Tuning a nanobody against a MoaD/ThiS family protein

The starting design was a 126-residue nanobody modelled against a MoaD/ThiS family protein, where it sat on an acidic surface made mostly of loops. Binding was never measured, so every structure and outcome here is a computed prediction.

Target sequence: MTRQIPIRLFGAFRQGRTDSTLTVEVAPNASVAELRKAMHEVLETDNARSLLKASAFATDSEVLDDADAVPEREISILPPVCGG

Starting nanobody: QVQLVESGGALVQPGGSLRLSCAASGFTSSILSMRWYRQAPGKEREWVAAIQIADGRKTYEDSVKGRFTISRDDARNTVYLQMNSLKPEDTAVYYCAAKVIVGILPGGLLITEFHWGQGTQVTVSS

Co-folded model of the target and the binder:
């Protein structure tokens, strides 16, 4: 049994795309670490994969870390702000 | 005030088992999750396992899946890590941690923080 997780894309993740979400499959008890890994597998460029490594998943109420269980809420991926 | 106290660290042989405990006290805030982390000499602290308090969902880092089990005593605010099939690479100081809510902003945004225990040493060696 897998879960389909639509991930809302922000910032540089939207470049070159016509949709605003990217859907990945994870196990029912997936951690955010597993969500990150699933997204890594479906991204098409090395630039996007590197950006993913530096990005945070979030819901409308909190920023998630890799140890969190993937919640039953809308998930967004937030790239870092370039701040030199 | 808030305390997390780990116990159960020991020297064990490869293939052995060990059970760590973490007693939590002094919490007046909502705990979102209880977690185990570990830090080997010269390496960064890494997540091992977590249990979400609200629904009991458990998460594990890949290298410990199937060997380690996190559990919680609902009545005692105590969290356990059962470690089976121990390997030399499991050698580390093991830390208990709690992610807690310390505030809620308008709009429902949670302000969270981590509390950490002092650690307990696990050594896997022949």
């Amino acid at each position: 049994m897998t879960r389909q997780i639509p991930i809302r894309l922000f910032g540089a993740f939207r470049q070159g795309r016509t949709d605003s979400t990217l859907t990945v499959e994870v196990a029912p008890n997936a951690s955010v670490a597993e969500l990150r890994k699933a997204m890594h597998e479906v991204l098409e460029t090395d630039n996007a994969r590197s950006l993913l490594k530096a990005s945070a998943f979030a819901t409308d109420s909190e920023v998630l870390d890799d140890a969190d269980a993937v919640p039953e809420r809308e998930i967004s991926i937030l790239p870092p702000v370039c701040g030199g | 005030q808030v305390q997390l106290v780990e116990s159960g660290g020991a020297l064990v042989q490869p293939g052995g088992s060990l059970r760590l405990s973490c007693a939590a006290s002094g919490f007046t805030s909502s705990i979102l999750s209880m977690r185990w982390y570990r830090q080997a000499p010269g390496k960064e602290r890494e997540w091992v396992a977590a249990i979400q308090i609200a629904d009991g969902r458990k998460t594990y880092e890949d290298s410990v899946k199937g060997r380690f089990t996190i559990s919680r005593d609902d009545a005692r605010n105590t969290v356990y890590l059962q470690m089976n099939s121990l390997k030399p690479e499991d050698t580390a100081v093991y830390y208990c941690a709690a992610k807690v809510i310390v505030g809620i902003l308008p709009g429902g945004l949670l302000i969270t923080e981590f509390h950490w225990g002092q650690g307990t040493q696990v050594t896997v060696s022949s």

Residues are numbered sequentially along each chain, not by an antibody scheme. In the starting pose, the binder's Arg35 in CDR1 formed salt bridges with target Asp65 and Asp68, and Lys99 in CDR3 paired with those aspartates and Glu62. Also in CDR3, Leu109 rested against target Ser61, while Leu110 hydrogen-bonded to that serine, backbone to backbone. The CDR2 residues Gln52, Arg57 and Thr59 gathered around target Ala69. From the framework, Trp47 lay across target Ser31, Ala33, Asp66 and Ala67, and Lys65 paired with target Glu34.

1. After T59W, the binder was predicted to bind far more loosely than the starting design. Thr59 in CDR2 had nestled against target Ser31 and Ala69 and hydrogen-bonded to the backbone of Ala67. With tryptophan there, the complex could not be modelled reliably. The large ring probably did not fit a space suited to a small hydroxyl-bearing side chain, and the starting design remained the running best.

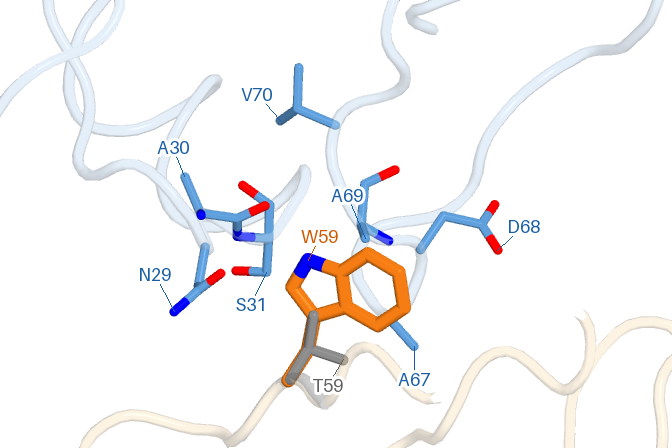
T59W is laid onto the earlier design's pose, with the old side chain in gray, the new one in orange and target residues, including Ser31, Ala67 and Ala69, in blue. Here and below, any dashes link polar atoms that lie close in one sampled model; the text follows the consensus of the predictions, so the two can differ.

2. The next design carried L109I and came out as a looser predicted binder than the running best. Leucine at this CDR3 position had leaned on target Ser61, whereas isoleucine only grazed Asp60 and Ser61. The side chains are the same size, which suggests that branching closer to the backbone gave a poorer fit.

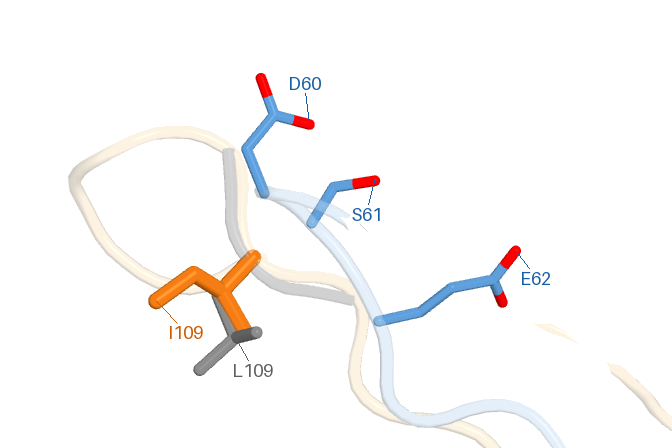
L109I is shown beside target Asp60, Ser61 and Glu62.

3. Incorporating K58T left predicted affinity about the same. Lys58 in CDR2 had only glancing contact with target Asn29, and so did threonine. Neither side chain seemed to contribute much to the interface, and the substitution was not kept.

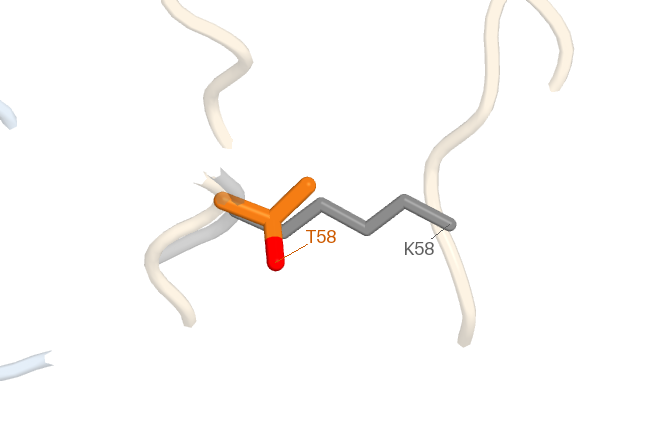
K58T is shown with no target residue close enough to be drawn.

4. With L109F, predicted binding improved. Where leucine had rested on target Ser61 alone, phenylalanine spread across Asp60, Ser61, Glu62 and Val63. Even a polar loop offers backbone and side-chain carbons to lie against, and a broad, flat ring probably covered them more fully. This design became the running best.

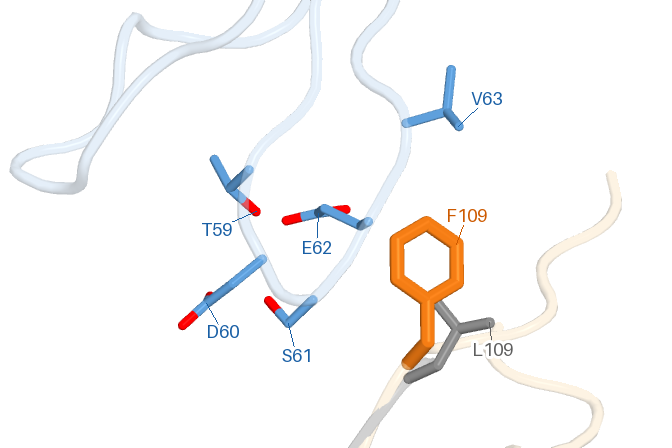
L109F is shown against the target stretch from Thr59 to Val63.

5. The binder with F109Y was expected to hold the target less tightly than the running best. Tyrosine still lay against target Asp60 and Ser61 but lost the contact with Glu62 and Val63. Its extra hydroxyl, which needs room and a hydrogen-bonding partner, may have shifted the ring. Phe109 stayed.

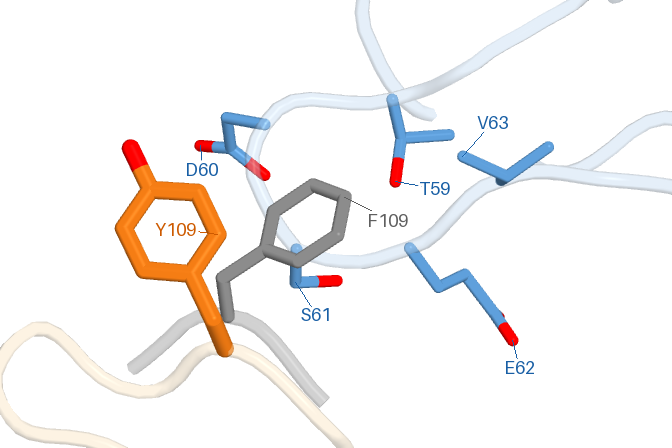
F109Y is shown with target Asp60, Ser61, Glu62 and Val63.

6. F114W, when placed in the running best, shifted predicted binding sharply for the worse. Phe114 in CDR3 had only brushed target Asp65, yet the tryptophan design gave no trustworthy pose and was dropped. So light a contact does not explain so large a loss, although the bigger ring might have disturbed the shape of CDR3.

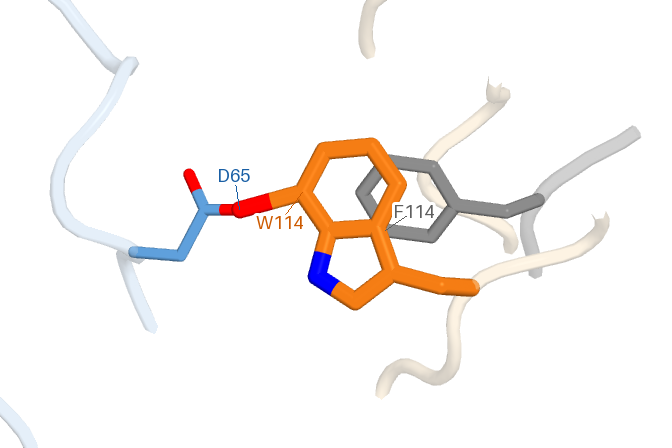
F114W is shown near target Asp65.

7. After F109T, modelled binding was far weaker than in the running best. The phenylalanine had covered the target loop from Asp60 to Val63, while threonine scarcely reached Asp60 and Ser61. A short, polar side chain, branched near the backbone like isoleucine, was apparently a poor replacement for the ring.

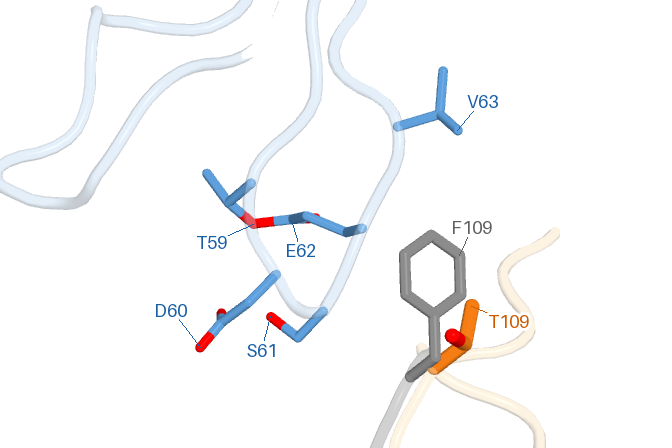
F109T is shown alongside target residues Thr59 to Val63.

8. The design carrying R57I was a tighter predicted binder than the running best. Arg57 in CDR2 had lain against target Ala69 and hydrogen-bonded to the backbone of Val70. Isoleucine gave up that bond and settled against Asn29 and Ala69, while the binder's Gln52 gained a hydrogen bond to the Ala69 backbone. Elsewhere, binder Ala50 lost contact with target Ala67, and Lys99 lost a hydrogen bond to the backbone of target Val63. A compact hydrophobic side chain may have seated CDR2 well enough to outweigh those losses. The running best now carried R57I/L109F.

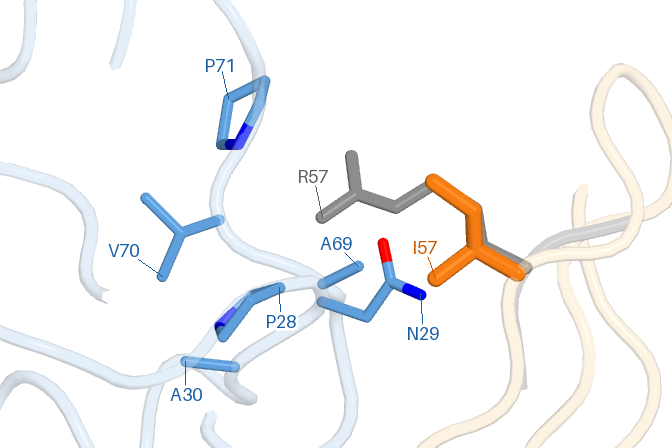
R57I is shown among target residues including Asn29, Ala69 and Val70.

9. Incorporating I57T reduced predicted affinity. Threonine kept the contact with target Ala69 but not with Asn29, and the binder's Gln52 lost its hydrogen bond to the Ala69 backbone. Threonine branches as isoleucine does but is shorter and more polar, so the extra hydrocarbon reach probably mattered. Ile57 was retained.

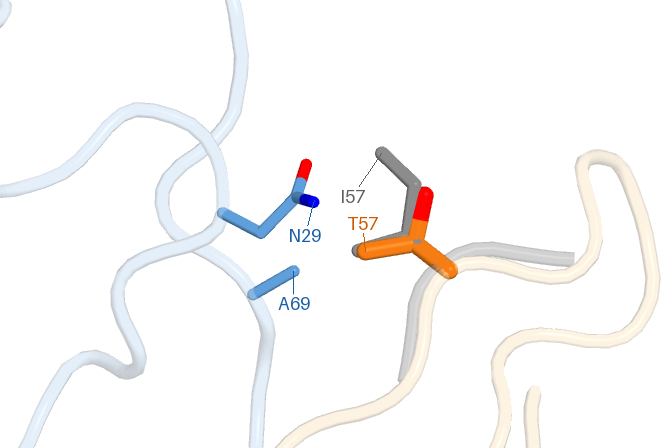
I57T is shown with target Asn29 and Ala69.

10. With F109L, a return to the original residue, predicted binding worsened. Contact shrank from the target's Asp60 to Val63 stretch back to Ser61 alone. This mirrored design 4 and indicated that the ring was still useful with Ile57 in place, so the running best was unchanged.

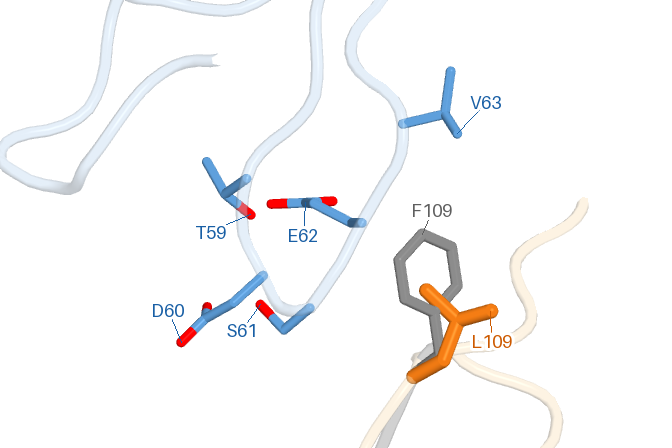
F109L is shown beside the target loop from Thr59 to Val63.

11. The binder with F109Q was expected to bind far less tightly than the running best. Glutamine rested only on target Ser61, and the binder's Gln52 also stopped packing against target Ala69. A polar side chain might seem a natural match for a polar loop, but the flexible amide apparently offered little to replace the ring's surface.

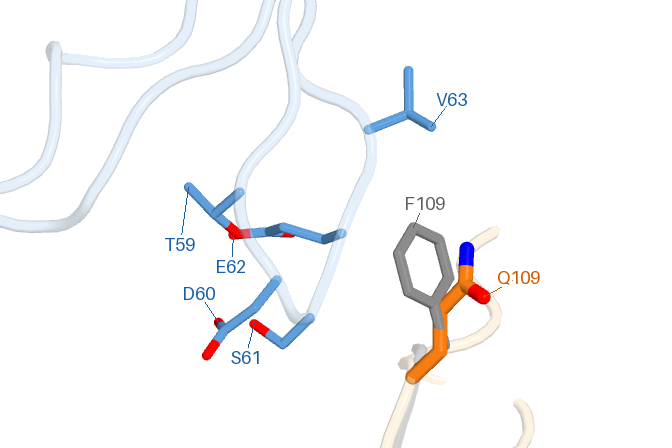
F109Q is shown with target Ser61 and its neighbors from Thr59 to Val63.

12. K99H, when placed in the running best, made predicted binding much worse. Lys99 in CDR3 had formed salt bridges with target Asp65 and Asp68, and the histidine design could not be placed on the target with any certainty. Histidine is shorter and mostly uncharged at neutral pH, so it probably could not satisfy these aspartates. Lys99 stayed.

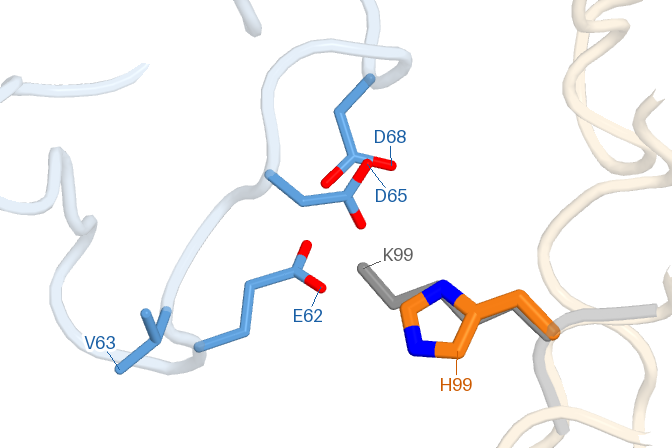
K99H is laid onto the earlier design's pose, near target Glu62, Val63, Asp65 and Asp68.

13. After I57Y, the binder was predicted to bind far more loosely. Tyrosine kept contact with target Asn29 and Ala69 and even added a hydrogen bond to the Pro28 backbone. However, binder Gln52 lost both its hydrogen bond and its packing with Ala69, and binder Asp62 lost a salt bridge with target Lys37. The bulky ring may have pushed the surrounding interface out of position, and the substitution was discarded.

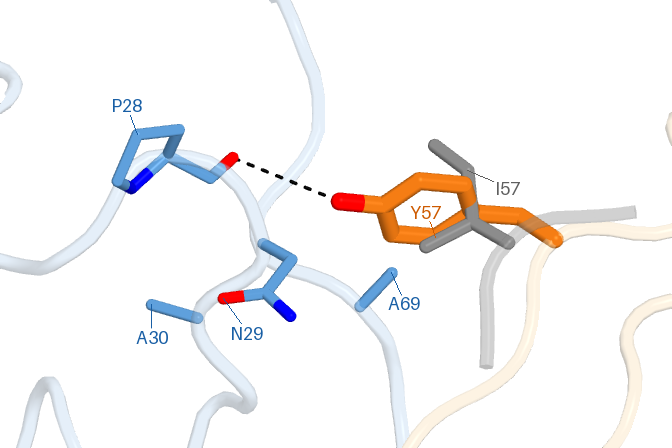
I57Y is shown with target Pro28, Asn29, Ala30 and Ala69.

14. The design carrying R35K was a looser predicted binder than the running best. Lysine at this CDR1 position kept arginine's salt bridges with target Asp65 and Asp68 and its contact with Ala67. Binder Lys99 regained its hydrogen bond to the target's Val63 backbone and Phe114 settled against Asp65, but Gln52 lost its bond to Ala69. These mixed changes do not clearly explain the result. Arginine's broad, forked tip may simply have spanned the aspartates better than lysine's single amine.

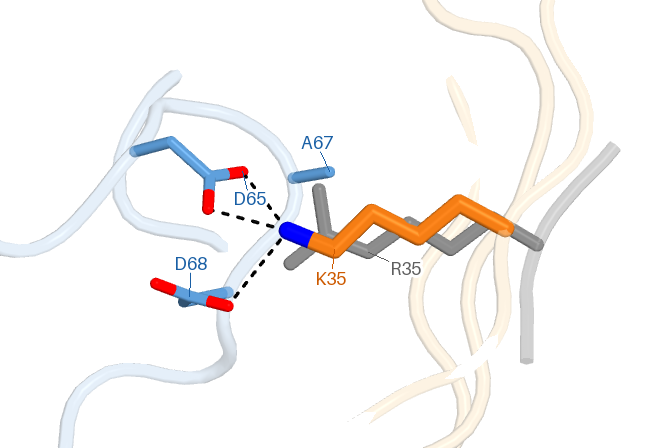
R35K is shown facing target Asp65, Ala67 and Asp68.

15. Incorporating G108H made no appreciable difference to predicted affinity. Glycine and histidine at this CDR3 position both only skimmed target Ser61. There seemed to be room for a side chain but little for it to engage, and Gly108 was kept.

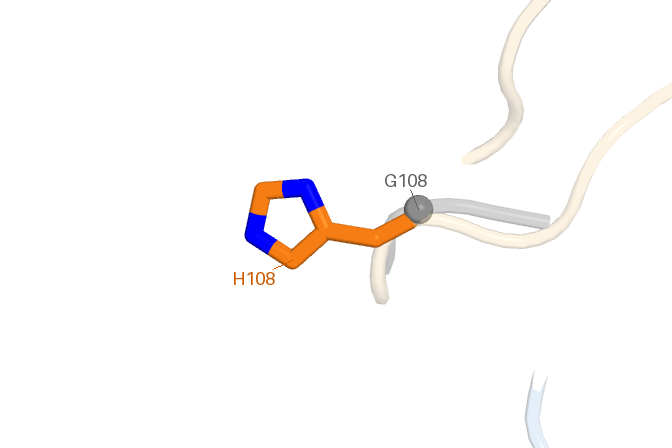
G108H is shown with no target residue near enough to appear.

16. With L32K, predicted binding improved. Leu32 in CDR1 had made no consistent contact with the target, whereas lysine formed a salt bridge with target Glu62. The binder's Gln52 and Ile57 both lost their packing against target Ala69, but the new charge pair apparently more than compensated. A long, positive side chain suited this acidic neighborhood, and L32K joined the running best.

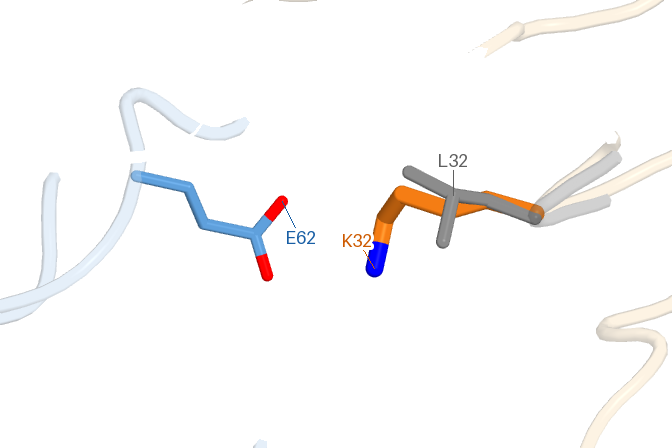
L32K is shown with target Glu62.

17. The binder with R35N was expected to hold the target far less tightly than the running best. Arg35 had paired with target Asp65 and Asp68 and rested on Ala67, and with asparagine no dependable pose emerged. Asparagine lacks both the charge and the reach that lysine had largely preserved, which probably explains the steeper loss here. Arg35 was retained.

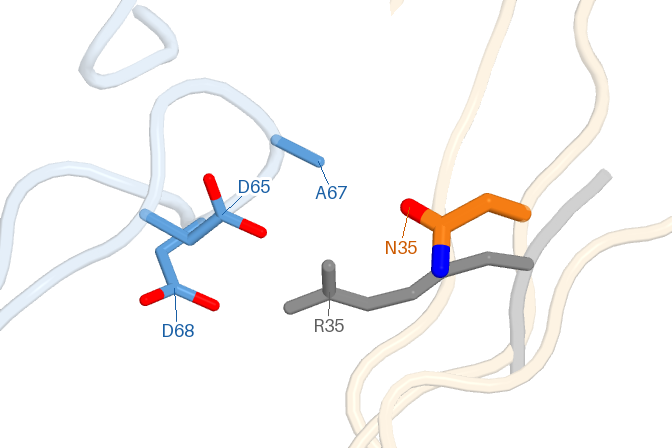
R35N is shown near target Asp65, Ala67 and Asp68.

The best design overall was design 16, carrying L32K/R57I/L109F. It was predicted to bind far better than the starting nanobody, and its interface was modelled with confidence.

Final nanobody: QVQLVESGGALVQPGGSLRLSCAASGFTSSIKSMRWYRQAPGKEREWVAAIQIADGIKTYEDSVKGRFTISRDDARNTVYLQMNSLKPEDTAVYYCAAKVIVGILPGGFLITEFHWGQGTQVTVSS

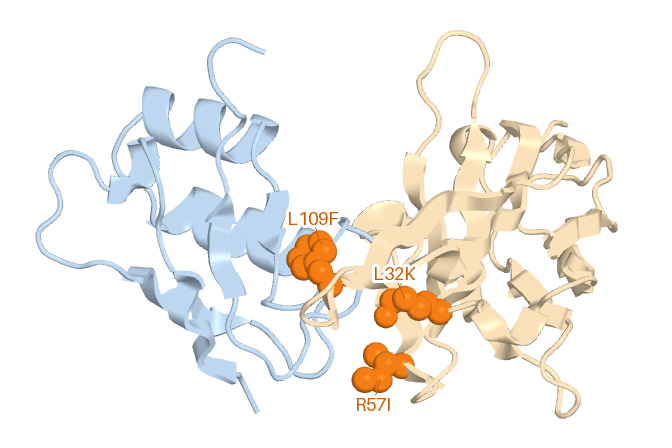
The whole final complex is shown with the target in pale blue, the binder in pale orange and the side chains that differ from the start as orange spheres.

Against this target, the predictions favored long, positively charged side chains facing the acidic loop: binder Arg35 and Lys99 for target Asp65 and Asp68, and binder Lys32 for target Glu62. Shorter, largely neutral replacements at 35 and 99 were very costly, and even lysine fell short of arginine at 35.

Around those charges, the predictions favored hydrophobic side chains of a particular shape. Binder position 109 did best with phenylalanine lying along target Asp60 to Val63, ahead of tyrosine and the aliphatic residues and far ahead of threonine and glutamine. Position 57 did best with isoleucine against target Asn29, the only residue tried there that came with a hydrogen bond from binder Gln52 to the target's Ala69 backbone.

The predictions also favored keeping the small Thr59 and avoiding tryptophan at 59 and 114, while the substitutions tried at 58 and 108 made little difference. The binder's Trp47, Asp62, Lys65 and Leu110 completed the modelled interface, through aromatic packing, salt bridges to target Lys37 and Glu34, and a backbone hydrogen bond to target Ser61, but no alternatives were tested at those positions.